# Nanobody substitutions against an HPt domain-containing protein

The target was an HPt domain-containing protein from Bacteroidota, possibly just one domain of it: MEQPNLNYIKELSGGDAGFEKKLIGVVQTELPQEIAEYEGNMNDSAFAKAAENVHKIKHKLGIVGLEKGYELAIAYEDELKEGKSTLKEEFDSILTAVIHFIKDL

The starting nanobody was: QVKLEESGGGLVQAGRSLRLSCAASEHFFAISDMGWFRQAPGKERESVAVINLDDGSTSYADSVKGRFTISRDNAKKTLYLQMNSLKPEDTAVYYCAAELWFLGGLVSWGQGTQVTVSS

Predicted structure:
């Protein structure tokens, strides 16, 4: 089963610790707020706005090594634009795992 | 750094087509924009086509509008440039470039591929 990790960040950084710290920091700062906005929009059934949130969130899933999670987010974004939310539980469980992962970095 | 490798260049007769490819070493997750640039002998490097990876919007140099098309395949980590109705003036080394969204526009460049259009 796919787990969050720093492999992509480390490959992109190429051994530059300052670059690595900056990218980790951006994820730690932005992702919780993007998730909070997503949750608010889902609570309001504002699926088009939630799709915009998922669009931003999916890139950070990829950055923290979740390639399958990224592909799920693409499908989820598309269905939200159509007013469907069949992938919500799976997507939300990925978010829970990622939040726990980035908390202690 | 993202490593970029161009291919698909060559010698081609005016009016014909070529498709350039740019293979990236990493998935595009952290990349905001990608583009094709070209440099003819004795001239400065110029933008040819740019695609925003977030919303898919594209822009083209006036000299190539209607003839060139930029596209990407995220699964293959590849950027493309379809070049139709080629002219001798399109002769140049073509470079692929990628811009990262979080470091003030840090750009990675490929090594370039030569395109030569003969009349």

The site lay on the target's helices. The binder's CDR1 sat against target Y8, G62, I63, E67 and Y70, its CDR2 reached H55 and H59, and its CDR3 covered F19, K22, L23, V26 and I63. Numbering is sequential along each chain and follows no antibody scheme.

All structures and effects on binding were computed, and none was measured. Each mutant was compared with the reference, the best design up to that point.

## F28->L + F29->L

F28->L + F29->L was predicted to weaken binding greatly. In CDR1, F28 had only grazed target Y8, whereas F29 had lain against Y8, G62, E67 and Y70. Leucine may fill that site less well than a flat ring, but the mutant could not be placed confidently.

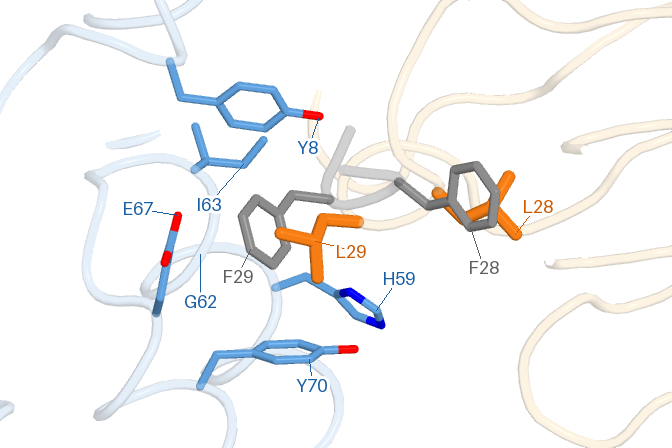
F28->L + F29->L near target Y8, G62, E67 and Y70, with old side chains in gray, new ones in orange and target residues in blue. Here and below, any dashes link polar atoms that lie close in one sampled model; a bond that most other predictions lack is treated as absent in the text.

## F29->H + W101->Y

Predicted affinity fell sharply with F29->H + W101->Y. Histidine is smaller and more polar than phenylalanine, and tyrosine offers less surface than the CDR3 tryptophan that had rested on target I63. With no reliable pose, neither could be singled out.

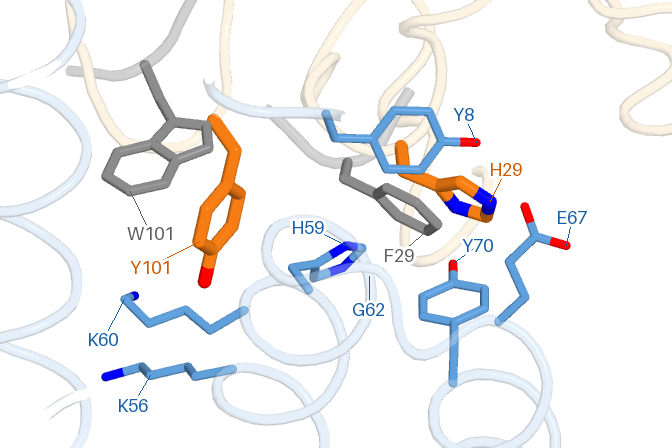
F29->H + W101->Y near target Y8, H59, K60 and Y70.

## H27->M + W101->N

H27->M + W101->N made a far poorer predicted binder, with an uncertain pose. H27 had hydrogen-bonded to target Y8 through backbone, which methionine could in principle preserve. Asparagine would be a poor replacement for an indole against target I63, though its share of the loss was unresolved.

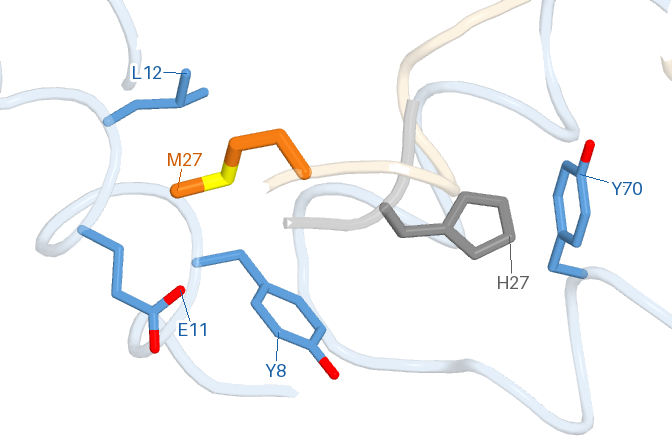
H27->M near target Y8, E11 and L12.

## E26->D + D54->S

E26->D + D54->S was expected to hurt. Aspartate retained the negative charge that CDR1 had held near target E11, while serine removed the CDR2 carboxylate that had hydrogen-bonded to target H55 and H59. Losing those bonds was a plausible cost, but no dependable pose emerged.

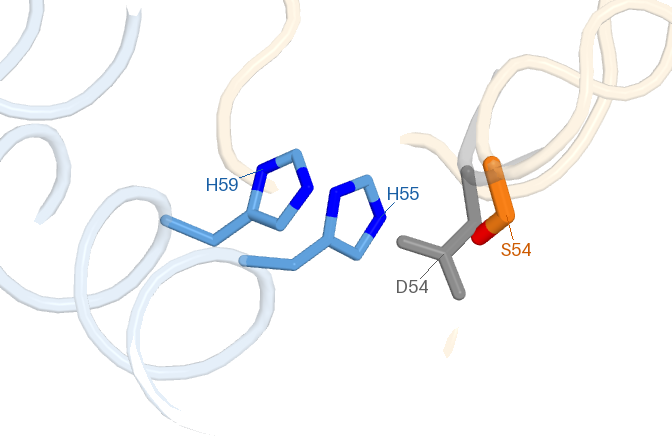
D54->S near target H55 and H59.

## W101->I + L103->P

With W101->I + L103->P, predicted affinity decreased. These CDR3 positions had covered target I63 and target F19 and K22, respectively. Isoleucine has less reach than tryptophan and proline restricts the backbone, so either might have disturbed the loop. The new contacts could not be established.

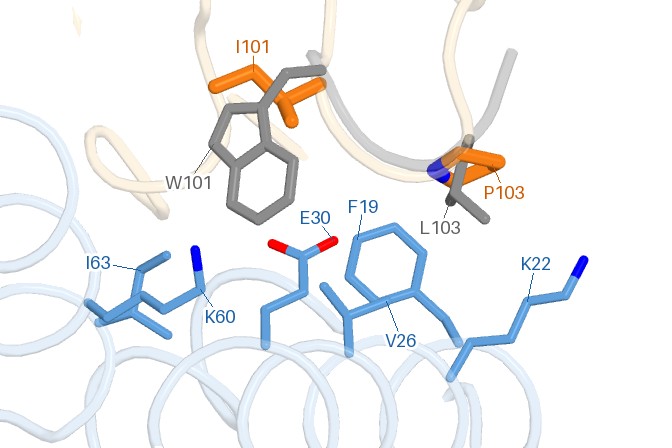
W101->I + L103->P, laid onto the earlier design's pose, near target F19, K22 and I63.

## E26->L + L103->T

E26->L + L103->T was predicted to strengthen binding greatly, and the mutant became the reference. In place of a carboxylate close to target E11, L26 packed against E11 and L12. T103 stayed on target F19 but let go of K22. Exchanging charge repulsion for nonpolar contact was an attractive explanation, although the substitutions came together.

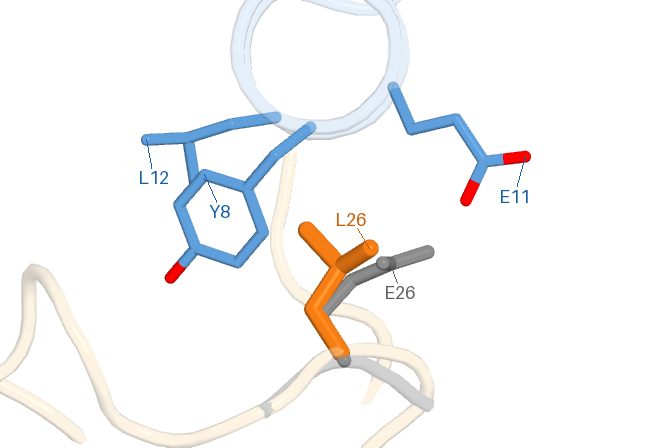
E26->L near target Y8, E11 and L12.

## W101->P + T103->A

W101->P + T103->A was expected to hurt badly. P101 lay on target H59 instead of I63, and A103 left F19 and only brushed V26. Binder L100 also lost F19, and binder F102 lost L12 and F19, suggesting that CDR3 as a whole had loosened from the hydrophobic patch.

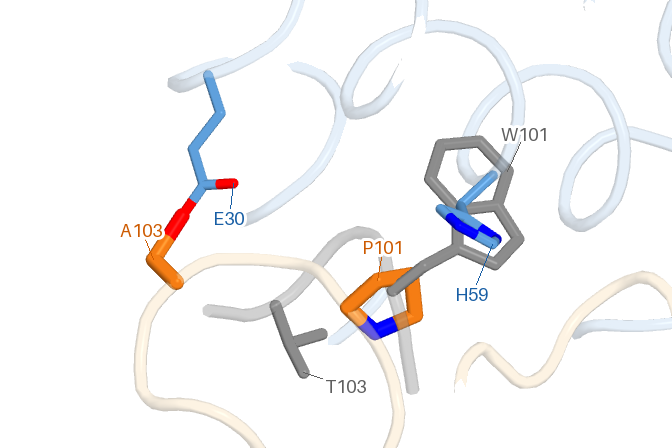
W101->P + T103->A near target E30 and H59, with the old binder laid onto the new pose.

## F29->Y + F102->D

F29->Y + F102->D left predicted affinity about the same, and the reference stood. Y29 kept the backbone hydrogen bond to target Y8 and the packing on Y8, G62 and Y70, but not E67. F102 had covered target L12, F19, L23 and V26, whereas D102 held only V26 and brought its charge near E30. The contacts did not explain why this cost so little.

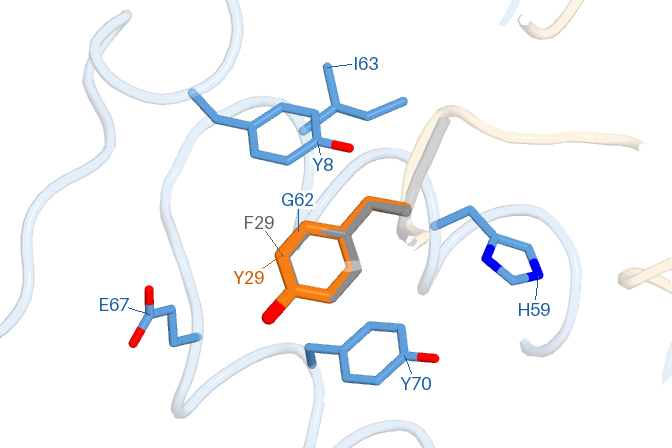
F29->Y near target Y8, G62, E67 and Y70.

## F29->V + D54->L

A much poorer predicted binder came from F29->V + D54->L. The pose shifted, and V29, though still against target Y8, G62 and Y70, traded E67 for I63 and moved its backbone hydrogen bond from Y8 to H59. L54 rested on target H59, giving up the aspartate's bond to H55. Binder A30 lost I63 and binder L100 lost F19, so the disturbance reached all three loops.

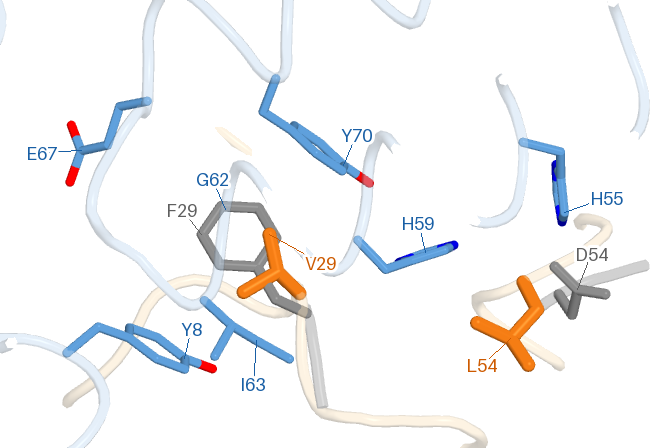
F29->V + D54->L near target Y8, H55, H59 and Y70.

## L26->F + F102->I

L26->F + F102->I was predicted to weaken binding. F26 still touched target E11 and L12, but I102 found no stable partner in place of the phenylalanine's hydrophobic patch. The pose moved: binder A30 came off Y8, Q1 switched its backbone bond from L12 to S13, and V2 engaged L12. Either the bulkier ring or the branched isoleucine could have prompted this.

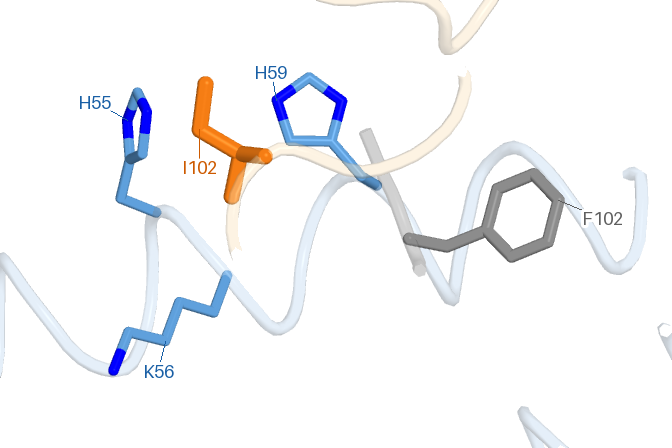
F102->I with target H55, K56 and H59, the old binder laid onto the new pose.

## A30->G + F102->Y

Predicted affinity decreased with A30->G + F102->Y. Glycine kept the backbone bond to target Y8, but the methyl group that had nestled against Y8 and I63 was gone. Y102 held target L23 and V26 and hydrogen-bonded to K60, while losing L12 and F19. The new bond apparently did not make up for the combined changes.

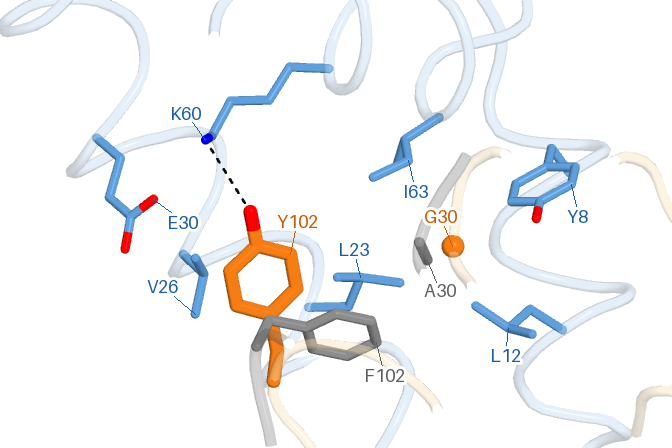
A30->G + F102->Y near target Y8, L23, V26, K60 and I63.

## L26->E + W101->Y

L26->E + W101->Y made a far poorer predicted binder. Glutamate restored the like charge beside target E11 and lost L12. Y101 left target I63 to lie against and hydrogen-bond with H59, and binder F102 also lost L12. Both substitutions echoed earlier, poorer designs, so both may have contributed.

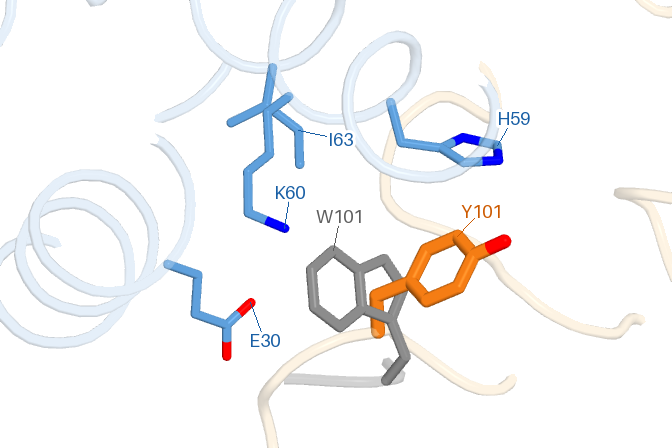
W101->Y near target H59, K60 and I63.

## F29->Y + L100->N

F29->Y + L100->N made no appreciable difference to predicted binding and was not kept. Y29 again preserved the ring's contacts apart from target E67. In CDR3, L100 had packed on target L12 and F19, while N100 merely skimmed F19. Binder W101 gained H59 and F102 exchanged L12 for I63, perhaps compensating.

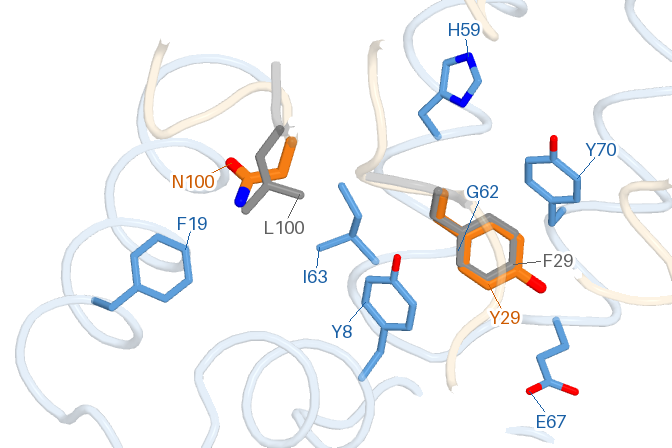
F29->Y + L100->N near target Y8, F19, G62 and Y70.

## L26->M + L106->M

L26->M + L106->M was expected to help, and this mutant became the reference. M26 kept target E11 and L12 and extended to Y8. In CDR3, M106 settled against target F19, which L106 had by then only grazed. Methionine's long, flexible chain probably reached further at one or both sites.

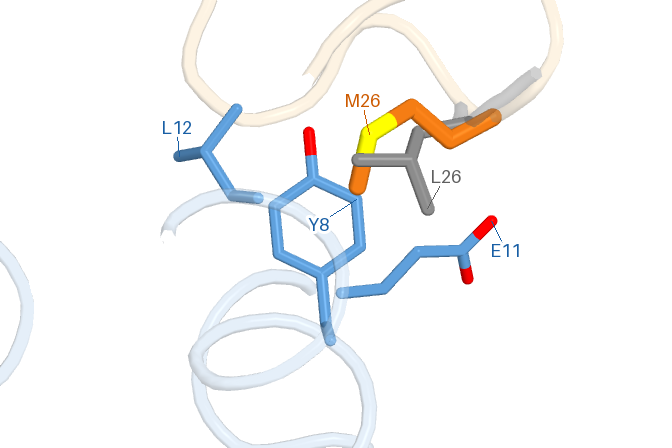
L26->M near target Y8, E11 and L12.

## L100->D + F102->Y

L100->D + F102->Y lowered predicted affinity. D100 made only glancing contact with target L12 and F19. Y102 lost L12, kept F19 and L23, and added V26, I63 and a backbone bond to K22. Binder D54 gained a bond to H59, but W101 lost V26 and I63. Displacement of the tryptophan, or a short carboxylate beside nonpolar residues, may have outweighed the gains.

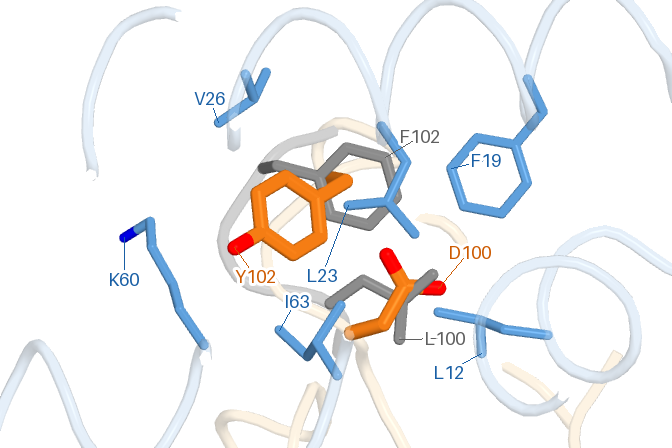
L100->D + F102->Y near target L12, F19, L23, V26 and I63.

## F29->Y + L100->E

Predicted affinity increased with F29->Y + L100->E, and both were kept. Y29 sat as it had in earlier mutants, while E100 left target F19 and scarcely touched L12. Binder F102 gained V26 and V27, and W101 swapped V26 for H59. Backbone bonds from binder Q1 to E11 and from D54 to H55 disappeared. Since glutamate made so little contact, any benefit from it was probably indirect, through CDR3 repacking.

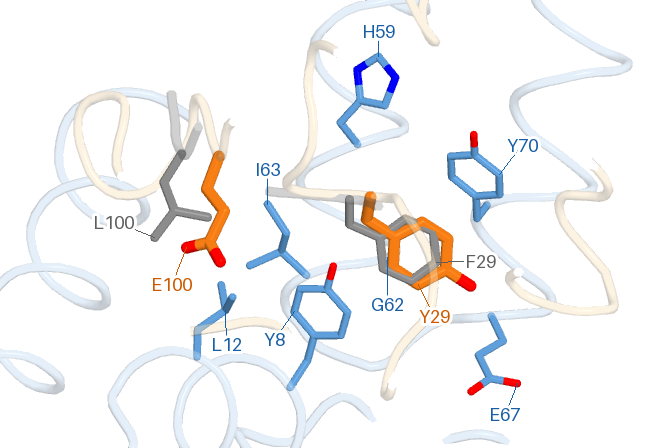
F29->Y + L100->E near target Y8, L12, G62 and Y70.

## The resulting design

The best design overall carried E26->M + F29->Y + L100->E + L103->T + L106->M. It was a far better predicted binder than the start, with a confidently modelled interface.

Its sequence was: QVKLEESGGGLVQAGRSLRLSCAASMHFYAISDMGWFRQAPGKERESVAVINLDDGSTSYADSVKGRFTISRDNAKKTLYLQMNSLKPEDTAVYYCAAEEWFTGGMVSWGQGTQVTVSS

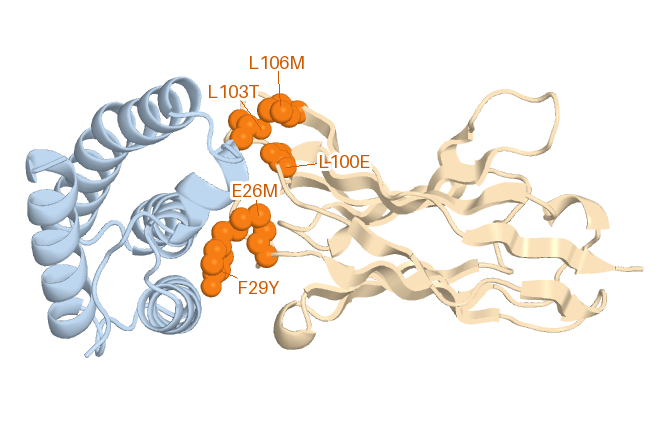
The whole final complex, with the target in pale blue, the binder in pale orange and side chains that differ from the start as orange spheres.

## What this target wants

Because substitutions came in pairs, each preference is an inference. In CDR1, the predictions favored a flexible nonpolar residue at 26, methionine or leucine, against target E11 and L12. They favored phenylalanine or tyrosine at 29, against Y8, G62 and Y70, and alanine at 30, against Y8 and I63. Backbone hydrogen bonds to Y8 and L12 accompanied this packing. In CDR2, they favored keeping D54 bonded to target H55.

In CDR3, the predictions favored W101 over target H59 and I63, with T103 and M106 on F19. F102 covered L12, L23, V26, V27 and I63, although one aspartate mutant tolerated its loss. Position 100 did not need to be hydrophobic.

The predictions argued against an acid at 26, leucine, histidine or valine at 29, and proline at 101 or 103. Every mutant that replaced W101 or D54 was a poorer predicted binder, as were those with tyrosine or isoleucine at 102.